Student: What is the target, and where does the binder sit?

Tutor: It is a Microvirga protein containing a HipA N-terminal subdomain 1, and our sequence may cover just one domain. The site spans several strands and their adjoining loops.

Student: The target sequence is: MTYSLTKLAIGSYDLWLDGKIIGSVVKGGSKDAPIWIAELLVNAPKQLPSPFTRAEYEFTTLGEVRKWLGLPVDSES

The starting design, an 88-residue minibinder, is: QSVIERFAETKDGRAPYVWMARFMRDMKEKGKKIKSPDEFLKLFGGYIKEKRKEGEISDEQLRSMLKIMKEERETLSEIINELFEFFQ

How are changes judged?

Tutor: Every structure and outcome comes from a computed model of the complex, not from measurement. Each candidate is built on the running best and compared with it. Changes always name binder residues.

Student: What does Gln1Ser/Glu56Ser/Phe86Val do?

Tutor: Gln1 hydrogen-bonds to target Gly29's backbone, binder Glu56 grazes target residues 41 to 43, and Phe86 packs against target Ala9 and Ile10. Computed binding goes down sharply. Ser1 loses the hydrogen bond, and Val86 only brushes target Leu8 and Ala9, suggesting valine is too short for this hydrophobic patch.

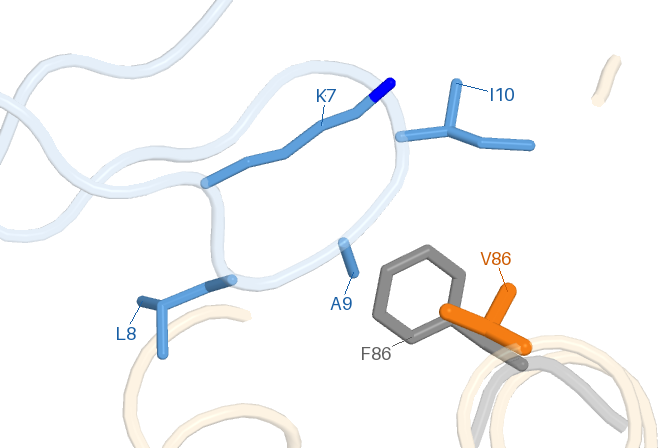
Phe86Val near target Leu8, Ala9 and Ile10, with the old side chain gray, the new one orange and target residues blue. These views use one predicted model apiece and draw its polar contacts as dashes; the text counts only contacts that most of the models share.

Student: And Phe86Met/Phe87Leu?

Tutor: Beside Phe86, Phe87 lightly touches target Leu8 and Ala9. Computed binding falls steeply. Met86 keeps both packing partners, but Leu87 grazes only Leu8, and binder Glu5 loses its salt bridge to target Lys27. Rigid rings may fit better here, though the contacts don't fully explain the drop.

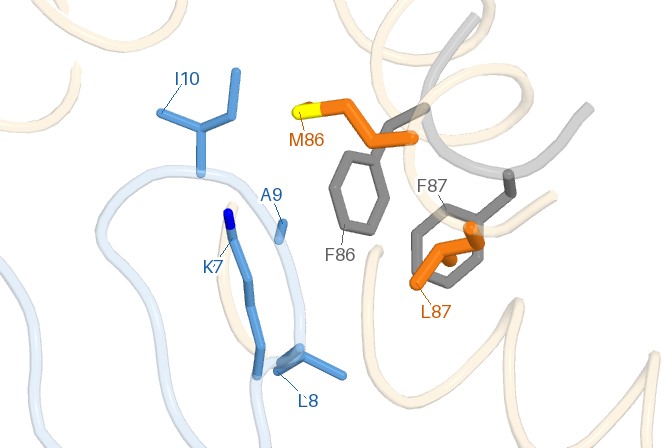
Phe86Met/Phe87Leu beside target Leu8, Ala9 and Ile10.

Student: What about Ala21Phe/Arg25Leu?

Tutor: Both original residues rest on target Leu8, and Arg25 forms a salt bridge with target Asp14. Computed binding goes far down, with no reliable placement of the binder. Phenylalanine may crowd a tight spot, and leucine cannot pair with the acid.

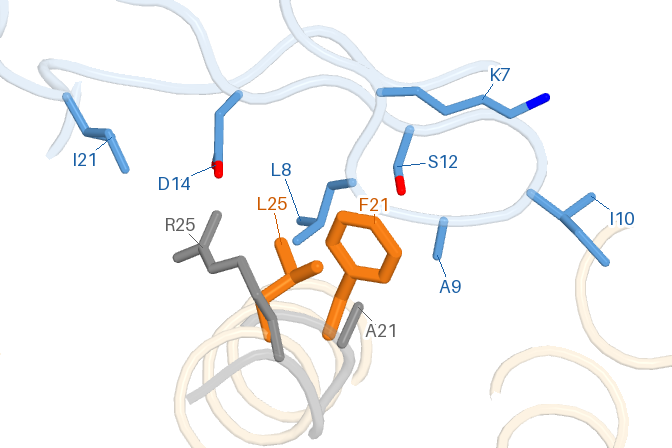
Ala21Phe/Arg25Leu laid onto the earlier pose, near target Leu8 and Asp14.

Student: How does Ala8Arg/Glu29Gln/Phe86Tyr fare?

Tutor: Ala8 skims target residues 27 to 29, Glu29 has no steady contact, and Phe86 covers target Ala9 and Ile10. Computed binding goes up, making this the running best. Arg8 hydrogen-bonds to the backbone of target Ile10 and Gly11, Tyr86 preserves the packing, and Gln29 makes no contact. The Glu5 salt bridge disappears. Arginine's long reach and hydrogen-bond donors plausibly help, but no change is isolated.

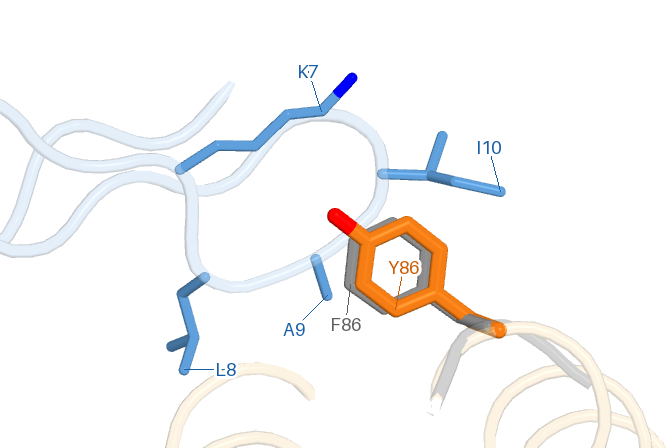
Phe86Tyr beside target Leu8, Ala9 and Ile10.

Student: What happens with Val3Ala/Glu60Val?

Tutor: Neither position steadily touches the target. Computed binding is about the same, and the replacements also stay off the interface. Neither is kept.

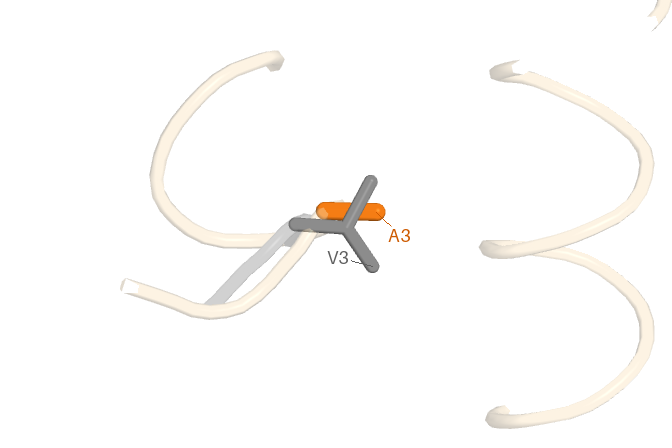
Val3Ala, with no target residue close enough to draw.

Student: And Ala15Asp/Pro16Ala?

Tutor: Both old residues lack lasting target contacts. Computed binding goes up, and both changes join the running best. Asp15 sits near target Glu39, a normally unfavorable pairing of like charges, but binder Lys11 gains a salt bridge to that glutamate. That bridge, or a more regular helix without proline, might account for the gain.

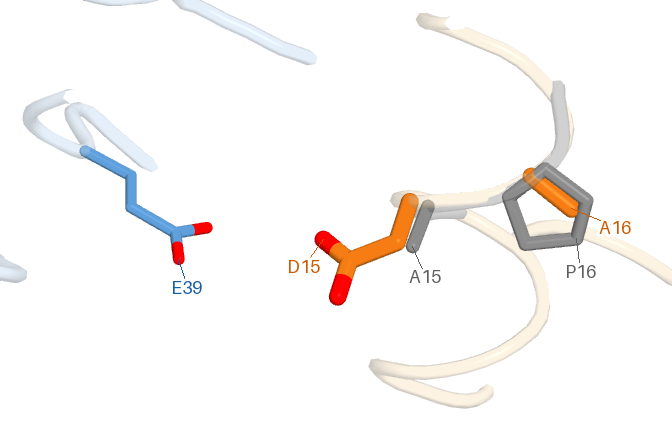
Ala15Asp/Pro16Ala near target Glu39.

Student: What comes of Arg14Glu/Tyr17Arg/Arg22Ser?

Tutor: Arg14 lies on target Val26 and Ile37. Tyr17 hydrogen-bonds to target Ile10's backbone and packs against Ser12. Arg22 packs on target Leu8, pairs with Asp14 and hydrogen-bonds to Gly23's backbone. Computed binding drops heavily, and the model finds no convincing arrangement. Probably too many interactions are disturbed at once.

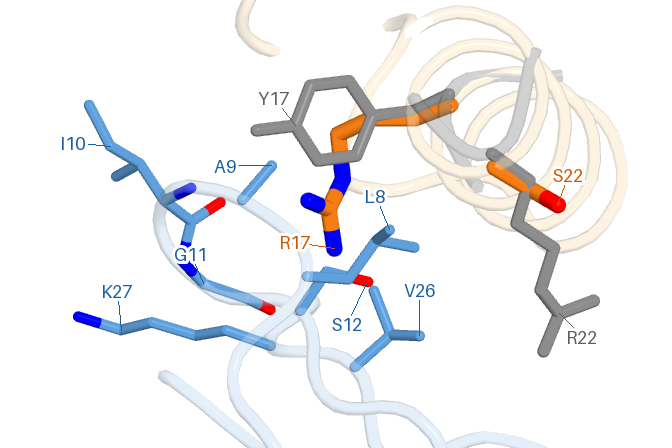
Arg22Ser and Tyr17Arg laid onto the earlier pose, near target Leu8, Ile10 and Ser12.

Student: How about Phe7Leu/Glu74Asp/Asn81Leu?

Tutor: None of these residues engages the target. Computed binding holds roughly level, presumably because the replacements don't either. The running best stands.

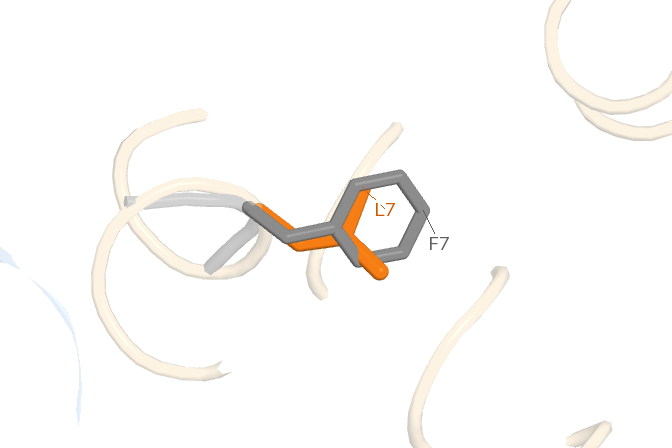
Phe7Leu, with no target residue nearby to show.

Student: What does Lys11Tyr/Glu54Asp do?

Tutor: Lys11 bridges target Glu39 and Glu56, while Glu54 grazes target Asn43. Computed binding goes down. Tyr11 packs against Glu39 and hydrogen-bonds to it, and Asp54 loses touch. A neutral ring likely serves two acids less well than a positive charge does.

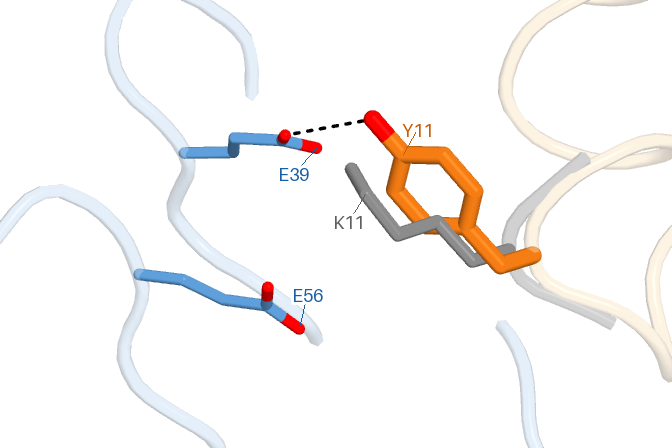
Lys11Tyr beside target Glu39 and Glu56.

Student: And Lys30Ala/Ser64Ala?

Tutor: Neither has a steady target partner. Computed binding is essentially unchanged. The alanines make no contacts, and although binder Ser58 now packs on target Val42, the candidate is not kept.

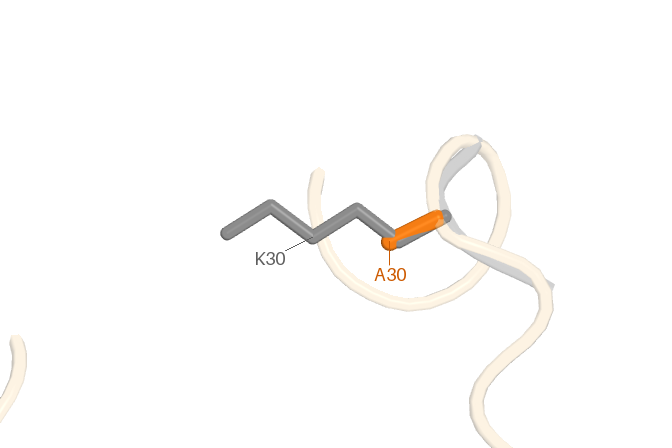
Lys30Ala, with no target residue within drawing range.

Student: What if Val3Ala/Ser64Ala are combined?

Tutor: Both lie outside the interface. Computed binding stays about where it is, neither alanine reaches the target, and the running best remains.

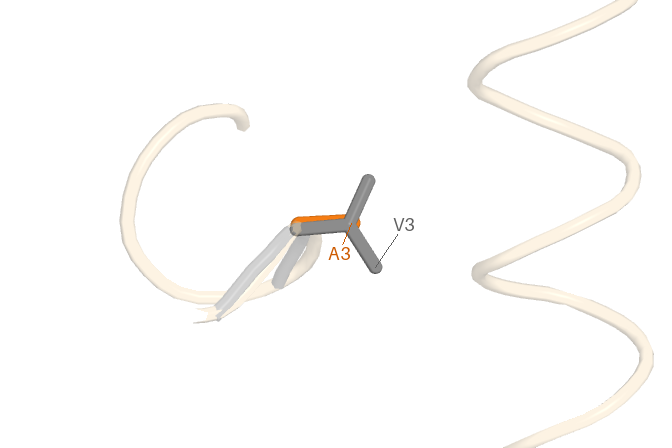
Val3Ala, shown without target residues because none is close.

Student: What about Gly55Asn/Tyr86Val?

Tutor: Gly55 brushes target Val42 and Asn43, and Tyr86 packs against target Ala9 and Ile10. Computed binding goes down a long way. Asn55 keeps the light contacts, but Val86 merely grazes Ile10. Both valine candidates lose this packing, suggesting a need for bulk, although replacing a loop glycine could also strain the binder.

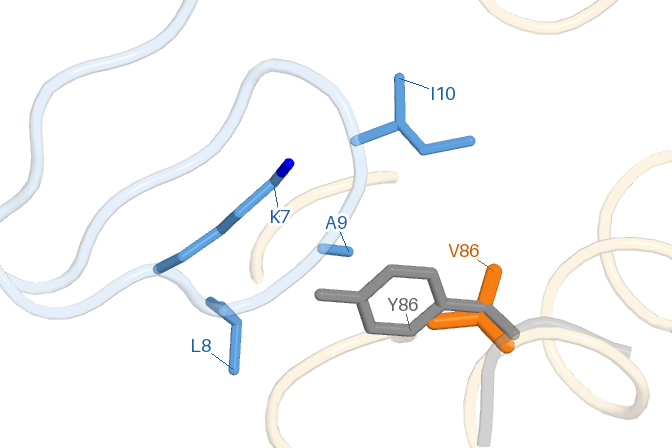
Tyr86Val near target Ala9 and Ile10.

Student: How does Glu9Leu/Arg22Asn fare?

Tutor: Glu9 rests against target Ser30, and Arg22 engages target Leu8, Asp14 and Gly23. There is a large fall in computed binding, and the binder's placement becomes uncertain. Asparagine is shorter and uncharged, so it probably cannot cover arginine's three roles.

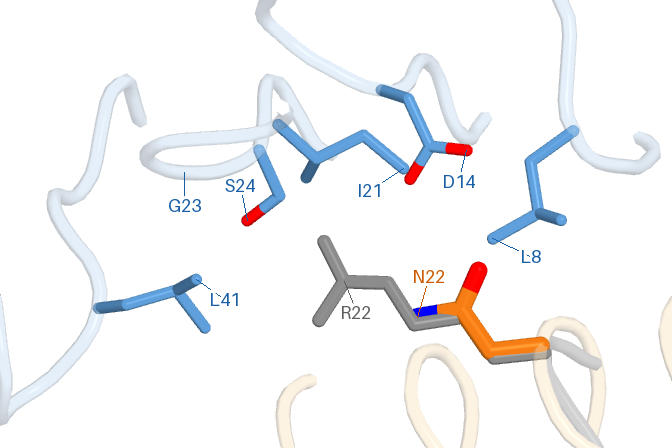
Arg22Asn laid onto the earlier pose, near target Leu8, Asp14 and Gly23.

Student: And Arg14Gln/Arg22Phe?

Tutor: Arg14 covers target Val26 and Ile37, and Arg22 has those same three partners. Computed binding goes down steeply, with no dependable pose. Phenylalanine offers bulk but no salt bridge or side-chain hydrogen bond. Every Arg22 replacement accompanies a lost pose, which implicates that arginine, though it is never changed alone.

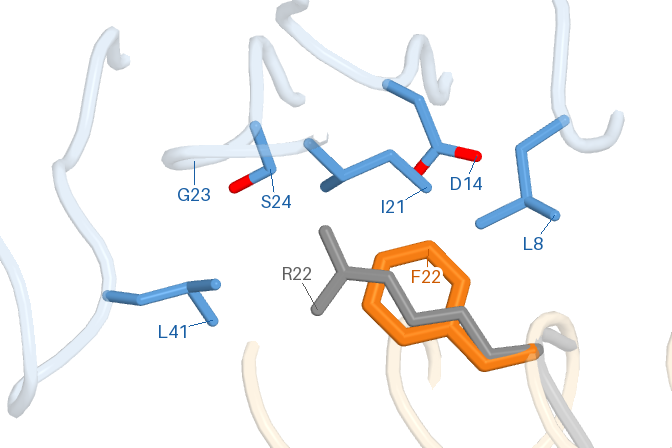
Arg22Phe laid onto the earlier pose, near target Leu8, Asp14 and Gly23.

Student: What happens with Lys49Glu/Ser64Ala/Leu66Lys?

Tutor: All three lack steady target contacts. Computed binding hardly moves, likely because the new residues, charged or not, make none either. They are not carried forward.

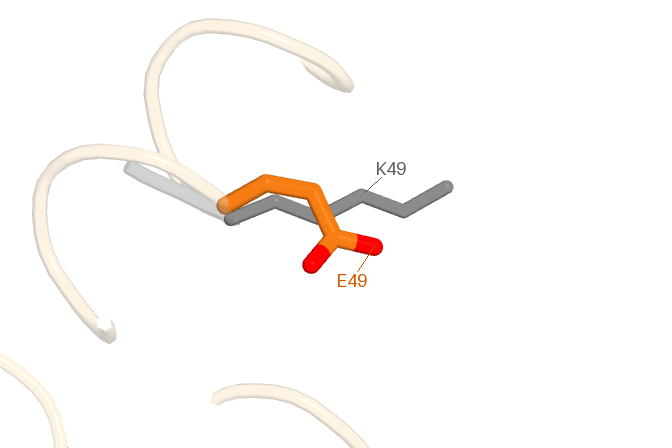
Lys49Glu, with no target residue near enough to appear.

Student: What does Glu9Ala/Arg14Gln/Phe87Tyr do?

Tutor: Glu9 packs on target Ser30 and Arg14 on target Val26 and Ile37, while Phe87 skims target Leu8. Computed binding sinks sharply. Ala9 and Gln14 make only glancing contacts. Tyr87 gains a hydrogen bond to Leu8's backbone, but binder Tyr17 and Tyr86 lose their interactions with target Ile10, and binder Arg8 trades its bond to target Lys27 for one to Ser12. The lost packing seems to outweigh the new bonds.

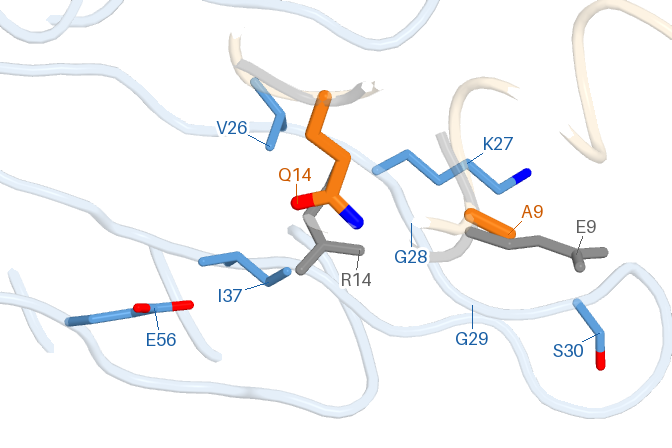
Arg14Gln and Glu9Ala near target Val26, Ser30 and Ile37.

Student: And Arg8Asn/Leu83Tyr?

Tutor: Arg8 hydrogen-bonds to the backbone of target Ile10, Gly11 and Lys27 and packs on Lys27, while Leu83 just touches target Ala9. Computed binding goes down greatly. Asn8 only skims target residues 26 to 29. Tyr83 packs on Ile10, but Tyr86 loses both its partners. Asparagine appears too short, and the new ring may displace Tyr86.

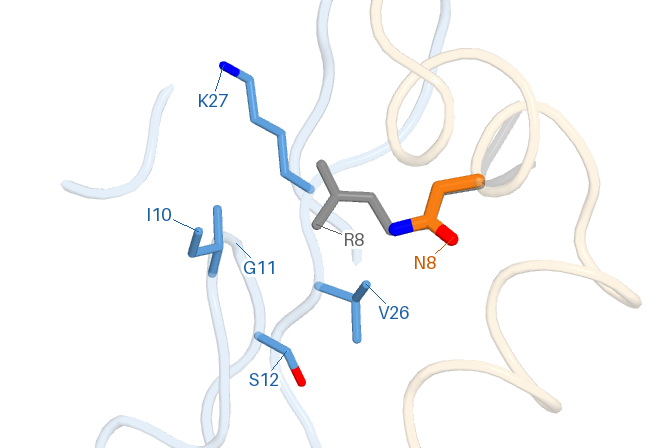
Arg8Asn near target Ile10, Gly11 and Lys27.

Student: Which design is best overall?

Tutor: The one carrying Ala8Arg/Ala15Asp/Pro16Ala/Glu29Gln/Phe86Tyr. Its computed binding is far above the start's, and its interface is confidently predicted.

Its sequence is: QSVIERFRETKDGRDAYVWMARFMRDMKQKGKKIKSPDEFLKLFGGYIKEKRKEGEISDEQLRSMLKIMKEERETLSEIINELFEYFQ

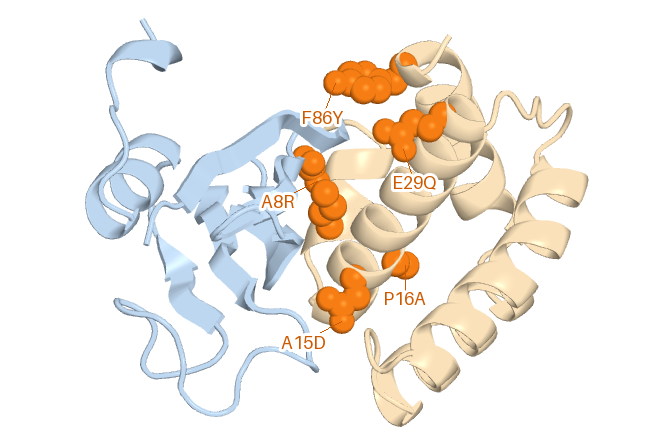
The whole final complex, with the target pale blue, the binder pale orange and side chains that differ from the start as orange spheres.

Student: So what does this target want from a binder?

Tutor: Since the changes come in groups, each preference is an inference. The predictions favor positive charges facing the target's acids: binder Arg22 and Arg25 at target Asp14, and binder Lys11 at target Glu39 and Glu56. They favor long arginines at binder position 8, bonding to the target backbone, and at 14, lying across target Val26 and Ile37.

They also favor an aromatic ring at binder position 86 over target Ala9 and Ile10, binder Tyr17 bonding to Ile10's backbone, and a small residue at 21 against target Leu8. Binder Val18 and Trp19 pack on target Val26 and Leu41, but are never varied.

Avoid shortening or neutralizing those basic side chains, shrinking position 86, or adding bulk at 21 or 83. Changes away from the interface mostly leave computed binding where it is.